# Point mutants of a nanobody designed against yeast YOR238W

The target is the uncharacterized *Saccharomyces cerevisiae* protein YOR238W.

Target sequence: MDEKVELILVPCHSIWKSSSHPSDNSVNLGQLPEYWHLAPFQYEGNDHLAFIKHGLTAIKLLLQRFDTATVIFSGSQTKKEAGAISEAQSYYFLFEKLIRYVMSNDNIDVPNFDNELRLLLKEVKNLLSSQNVNVDELFYGGSITTEEFSLDSFDNLIYSIYRFEEVNKKFPQKITIIGFAFKMPRFISCHAKAIDYPQSNITYIGIDPKPANYNQTQLSKYYDDLVQMEDKNALSLFSSDWYATKDRLLTKKRSRNPFNRTAPYAQNIFCKENGKRIEGIEDDEEYFETKIKCKMPWSSPRQ

Starting nanobody (VHH), numbered sequentially along the chain: QLQLVESGGGLVQAGGSLRLSCTASGSNYAMGWFRQGPGKEREFVAYISNSGDHTYYADSVKGRFTISRDNAKNTLYLQMNSLKSEDTAVYYCAADHPASDRVLQVWGKGTRVTVSS

The two are predicted to dock like this:
Amino acid sequence: MDEKVELILVPCHSIWKSSSHPSDNSVNLGQLPEYWHLAPFQYEGNDHLAFIKHGLTAIKLLLQRFDTATVIFSGSQTKKEAGAISEAQSYYFLFEKLIRYVMSNDNIDVPNFDNELRLLLKEVKNLLSSQNVNVDELFYGGSITTEEFSLDSFDNLIYSIYRFEEVNKKFPQKITIIGFAFKMPRFISCHAKAIDYPQSNITYIGIDPKPANYNQTQLSKYYDDLVQMEDKNALSLFSSDWYATKDRLLTKKRSRNPFNRTAPYAQNIFCKENGKRIEGIEDDEEYFETKIKCKMPWSSPRQ
Amino acid sequence: QLQLVESGGGLVQAGGSLRLSCTASGSNYAMGWFRQGPGKEREFVAYISNSGDHTYYADSVKGRFTISRDNAKNTLYLQMNSLKSEDTAVYYCAADHPASDRVLQVWGKGTRVTVSS
């Protein structure tokens, strides 16, 4: 009946604290940084508002493409202090709560949402109302799901492709990634190429963090530092370690797995039969040429 | 493994000052301070970027606390002035990679600050 062909991928970046309640009479919709397990740098950028923008953008696209798309939130149980809840599951819970909130309330001016987020929420509410969307079908009918084993951005892409196939019984013909704009090069120029995913079939929608009350000089320094740290700590590393199997990226990946999760995707070429990932690829170009190029279910036909 | 060691906590009278230090075993991290008061959740205090060019403070400490770093010594500081009884907490040093796919947050063991009235 419906033929799902598009993966809408949301890489997750934190865990929402569903049990946190404000001391005033407001409701926890993720609008305050204390409602999240944030790192220090994520406070400066109001990163938690960007997380909400990513998820709402994904839901907006889903509502416009309901018959052909599946949204996947992707992220593992990465925070010991949060317990055995994944980033992906916490996003799923938050966005269900947020969507039910906007369907139950005429006034949806959420305190501490910035202007961009307020406009996006209104757009989503209008789509939900104009299409008479059944929220139970939206969240429980298979159009929105989670991928809960990813430990880095390479995993976000490859595990979500296999999760999409697990749910829909076919690999995605088109991928739309919704994430931080400064991370786009690693997804498009590194990860998608490393798995031979056709460049014409993958799109990236970038929404960066936005510090509050910064003047132009402060904003310029903030975004320059963000790009510099991306290059130093991620992009340059993935350029020389395509599959995250070598020392630095592998050590970072292992440190994000405090609950010892093992991915269940048996058909995934990057995981062994016991669920452990492949490690120690010496020559990434040779590995690509011999194992990946023109050999993946999503590879383009040879020219 | 990155290790973080806090020091400089102690007993101080309200209105007084105290300087916390945190020595890191490595470099190239954004760093910050959190605190946990009696019976409370851990809360954000202050952040400083890897370069030191960007600082950010919780509203409750703005104007009283100053975060700084000495990258040659891999050391983070928190100068706390005009201390209040509400500032009584265990103070934790934290480090992270801003561009990381999942935020790796490494914590120290903390240093206790007690502000007497």

All structures and binding effects are computed rather than measured.

## H54→N

Binder H54, in CDR2, hydrogen-bonds to target E44 and the K221 backbone and lies against Y222 and D225. Modeling suggests that the binder retains its affinity upon H54→N, and the parent is unchanged. N54 keeps only the bond to E44, while binder Y47 gains one to the same glutamate, perhaps offsetting the lost packing.

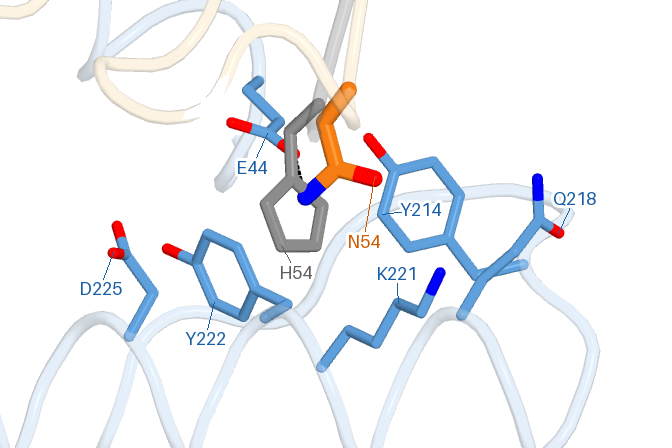
H54→N, with the old side chain in gray, the new in orange, and target residues including E44, K221, Y222 and D225 in blue. Here and below, any dashes link polar atoms that lie close in one sampled model; the text counts only contacts that most of the models share.

## A94→I

Binder A94, at the base of CDR3, grazes target P40. The predicted effect of A94→I is unfavorable, so alanine stays. The mutant cannot be placed reliably on the target, and crowding by the larger, branched side chain is only a possible explanation.

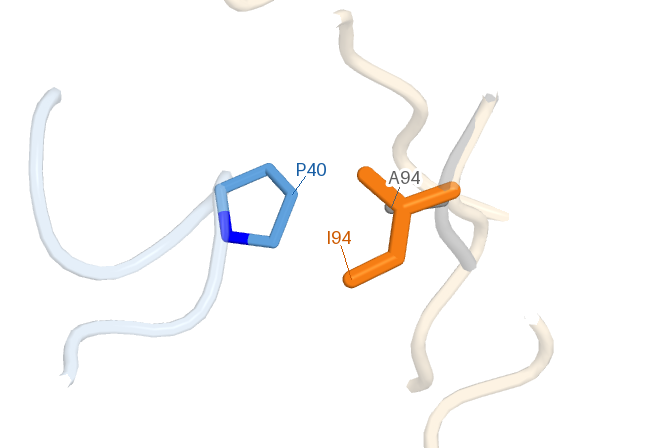
A94→I beside target P40.

## H54→Q

This mutation puts glutamine in place of the histidine that contacts target E44, K221, Y222 and D225. The prediction flags a probable loss of affinity, and the parent is kept. No dependable pose emerges, so contacts cannot explain why this amide seems to fare worse than the shorter asparagine.

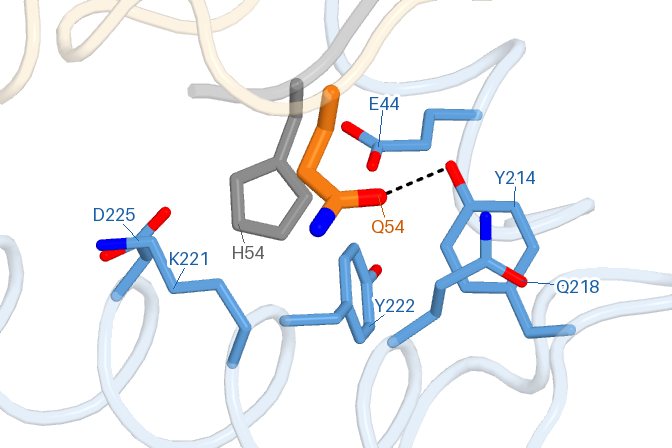
H54→Q with target E44, K221, Y222 and D225.

## H54→R

Arginine replaces the same histidine, whose target neighbors include the acidic E44 and D225. The binder bearing H54→R is predicted to bind better than the parent and becomes the new parent. R54 forms salt bridges with both carboxylates and still rests against target Y222. A long side chain with a stable positive charge probably suits this acidic pair better than a neutral amide or a mostly uncharged histidine.

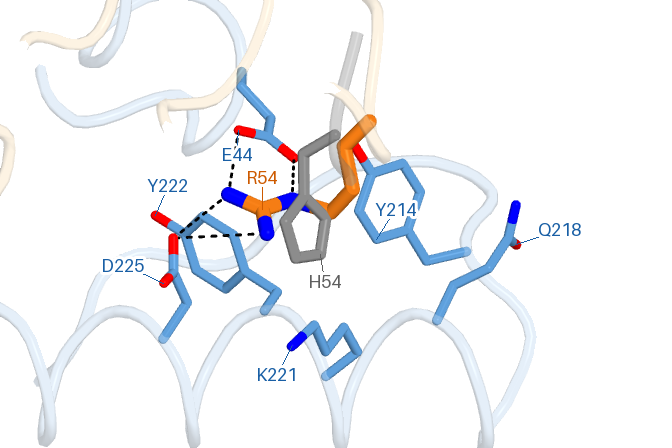
H54→R with target E44, Y222 and D225.

## N28→S

In the current parent, binder N28 of CDR1 makes only marginal contact with target K232. The N28→S mutant is expected to bind about as tightly as the parent and is not carried forward. S28 has no persistent partner. The binder repositions, bringing its Y29 against target M229, K232 and N233 but breaking the salt bridge from its D101 to target R186, changes that may cancel.

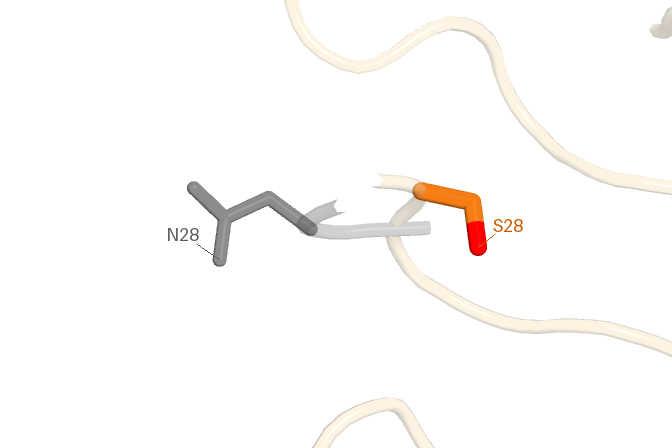
N28→S, with the parent superposed on the new pose and no target residue near enough to show.

## Y56→V

Binder Y56, at the end of CDR2, lies against target Y43 and E44. Modeling suggests a gain in affinity upon Y56→V, and the mutation is retained. V56 touches only E44, so the contacts do not explain the gain. A compact, β-branched residue may fit the local strand better or leave more room around the R54 salt bridges.

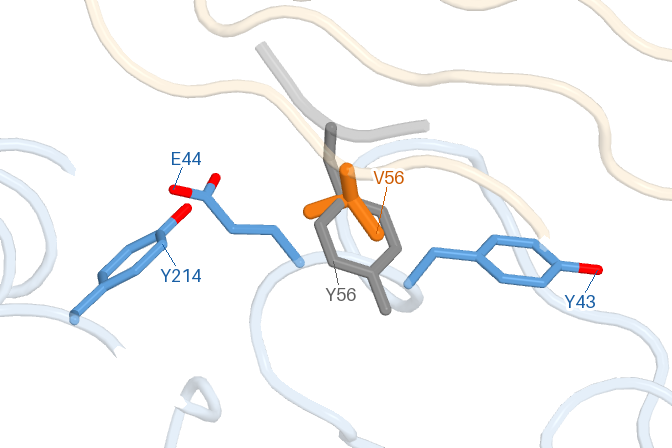
Y56→V with target Y43, E44 and Y214.

## R102→K

Binder R102, in CDR3, is well engaged in the starting model but has no lasting target contact in the current parent. R102→K has essentially no computed effect on binding, and the parent stands. K102 nevertheless forms a salt bridge with target E87 and hydrogen bonds with C12, N156 and R256. The cost of desolvating lysine, together with contacts lost at binder V103 and Q105, may balance these additions.

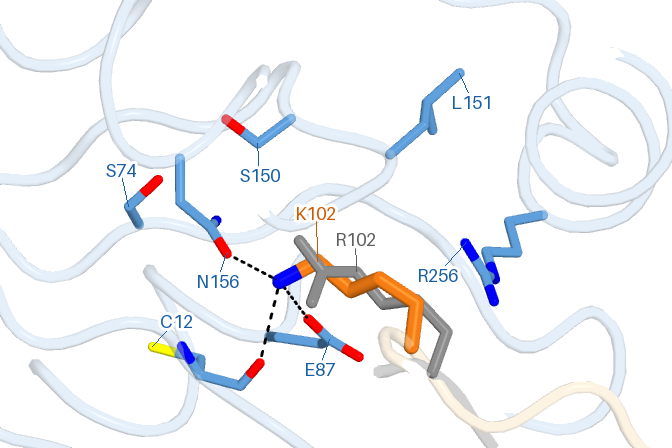
R102→K with target C12, E87, L151, N156 and R256.

## V103→Q

Binder V103 hydrogen-bonds to target K79 through its own backbone. The prediction marks V103→Q as roughly neutral for affinity, and valine stays. In an altered pose, Q103 hydrogen-bonds to target S255 and binder P98 meets target F41 and M229, while binder D101 loses a salt bridge to target K183. The mutant appears to exchange contacts of similar worth.

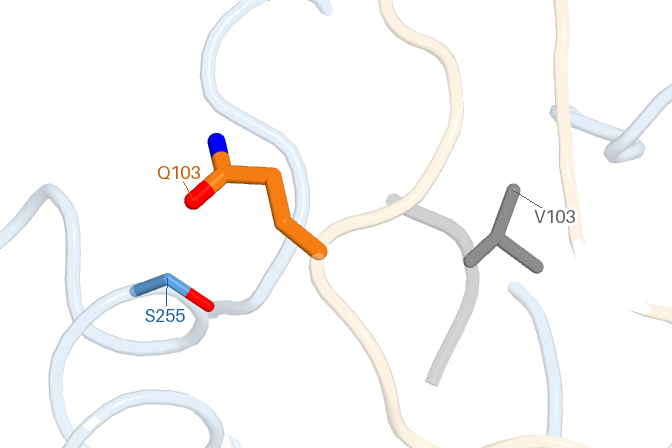
V103→Q beside target S255, with the parent superposed on the new pose.

## R102→T

Threonine replaces binder R102, which still lacks a stable partner in the parent. The binder bearing R102→T is predicted to hold the target slightly better and becomes the parent. T102 hydrogen-bonds to target R256. A short, neutral side chain may be easier to accommodate near this arginine than a flexible, positively charged arginine or lysine.

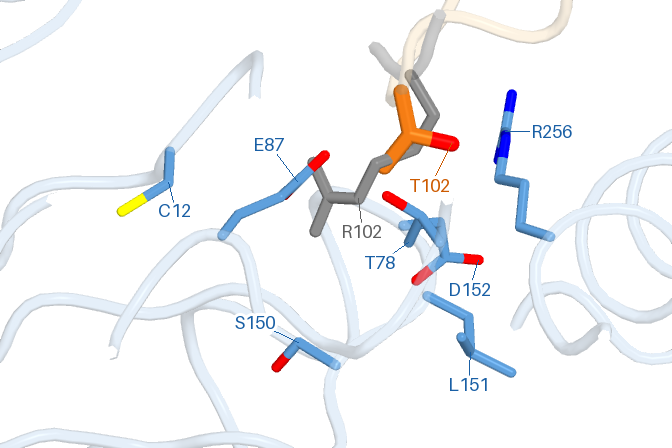
R102→T with target E87, L151, D152 and R256.

## H97→V

Binder H97, in CDR3, rests against target N233. The H97→V mutant is expected to bind less tightly than the parent and is set aside. V97 makes no sustained target contact, and the binder shifts. New contacts at binder R54, D96 and A99 apparently do not compensate, suggesting that histidine helps to seat the loop.

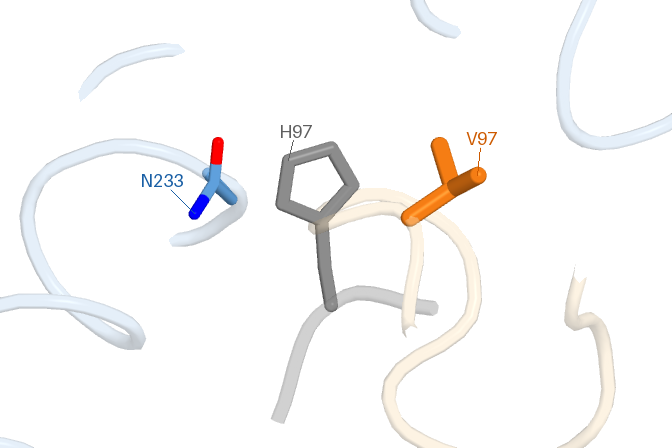
H97→V beside target N233.

## D96→S

Binder D96, early in CDR3, sits against target F41. Modeling suggests that affinity falls upon D96→S, so aspartate is kept. S96 still touches F41 and other CDR3 residues gain contacts, but the salt bridge between binder E41 and target K17 disappears. The local contacts do not account for the loss; aspartate may help to shape the loop.

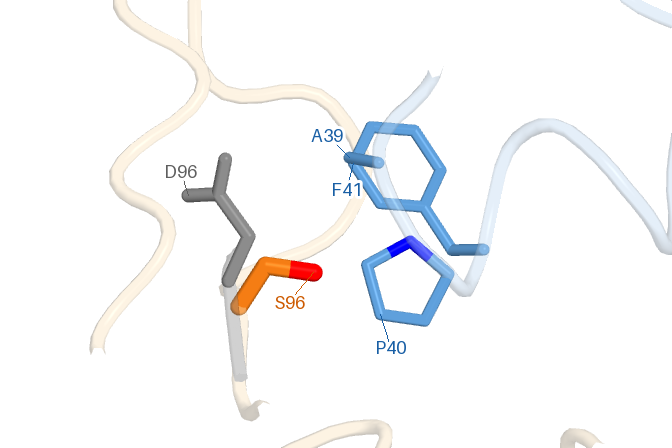
D96→S with target A39, P40 and F41.

## H97→K

Lysine replaces the binder histidine that adjoins target N233. The computed effect of H97→K on binding is unfavorable, and histidine remains. K97 finds no steady partner, and the binder moves, making new contacts with target E81, Q218 and K221. Since valine also gives up N233, the shape and polarity of the imidazole ring probably matter here.

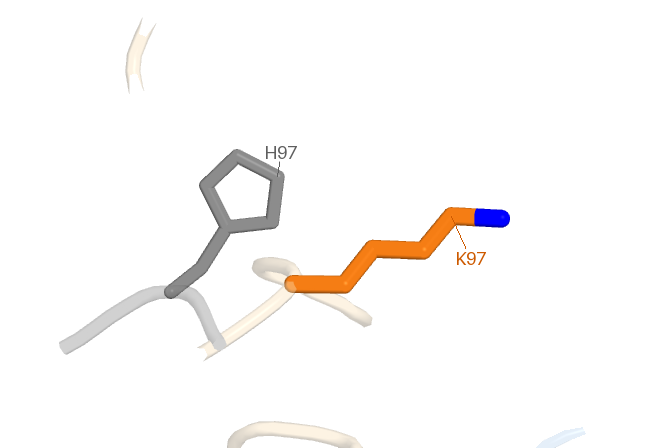
H97→K, with the parent superposed on the new pose and no target residue near enough to show.

## D96→Y

This mutation introduces an aromatic ring where binder D96 meets target F41. The prediction flags a large loss of affinity, and the parent is kept. Y96 touches target A39, P40 and F41 and hydrogen-bonds to the F41 backbone. However, the pose changes, separating binder D101 from target R186 and binder Q105 from target P40. Both serine and tyrosine remove the carboxylate, and tyrosine's bulk may add a further penalty by displacing the loop.

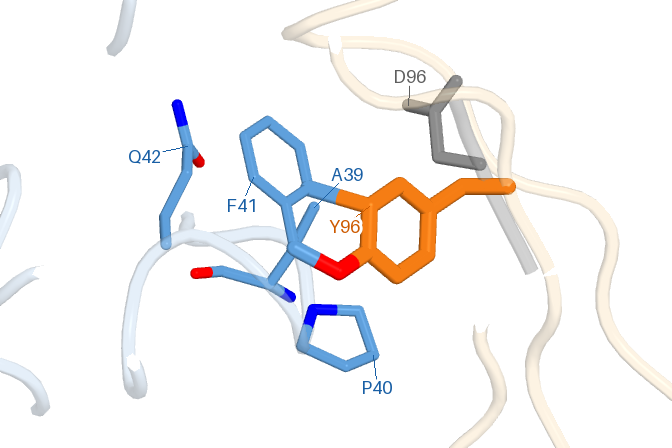
D96→Y with target A39, P40, F41 and Q42.

## L104→Q

Binder L104, late in CDR3, contacts target S255. The binder bearing L104→Q is predicted to bind slightly better than the parent, and the mutation is retained. Q104 still touches S255, and binder R54 gains contact with target Q218. An amide may suit this polar surface better than leucine, although no new hydrogen bond appears.

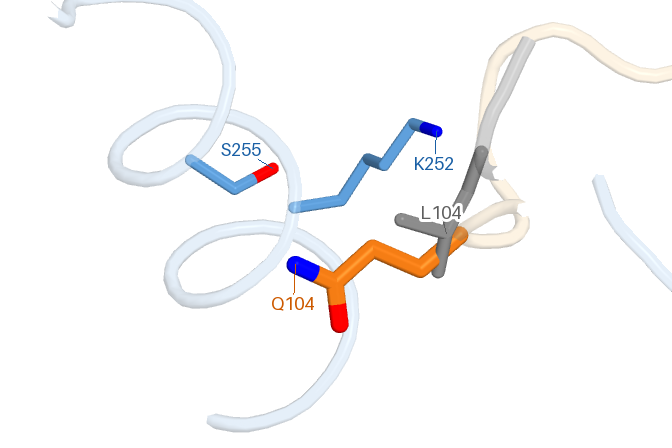
L104→Q with target K252 and S255, with the parent superposed on the new pose.

## H54→R, Y56→V, R102→T and L104→Q combined

The highest-ranked design carries these four mutations. It has a confidently modeled interface and is predicted to bind far better than the starting nanobody.

Final sequence: QLQLVESGGGLVQAGGSLRLSCTASGSNYAMGWFRQGPGKEREFVAYISNSGDRTVYADSVKGRFTISRDNAKNTLYLQMNSLKSEDTAVYYCAADHPASDTVQQVWGKGTRVTVSS

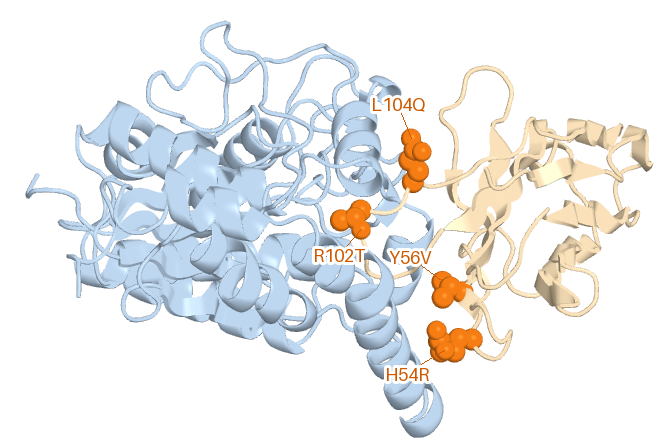
The whole final complex, with the target in pale blue, the binder in pale orange and the side chains that differ from the start as orange spheres.

The predictions favor a binder that covers target P40, F41 and Y43 with the framework aromatics F34, F44 and Y47, assisted by D96, P98 and Q105 of CDR3. Complementary charges complete the interface: binder R54 pairs with target E44 and D225, binder E41 with target K17, and binder D101 with target R186.

On the binder, the preferred side chains are a long cation at 54, a compact valine at 56 and, by small margins, neutral polar residues at 102 and 104. The partner of T102 varies between models and is the target N233 backbone in the final one, so no particular bond should be relied on there. The substitutions tried at 28 and 103 make little difference. The predictions favor keeping A94 small, preserving D96 and H97, and above all avoiding a bulky ring at 96, even though it touches more of the target.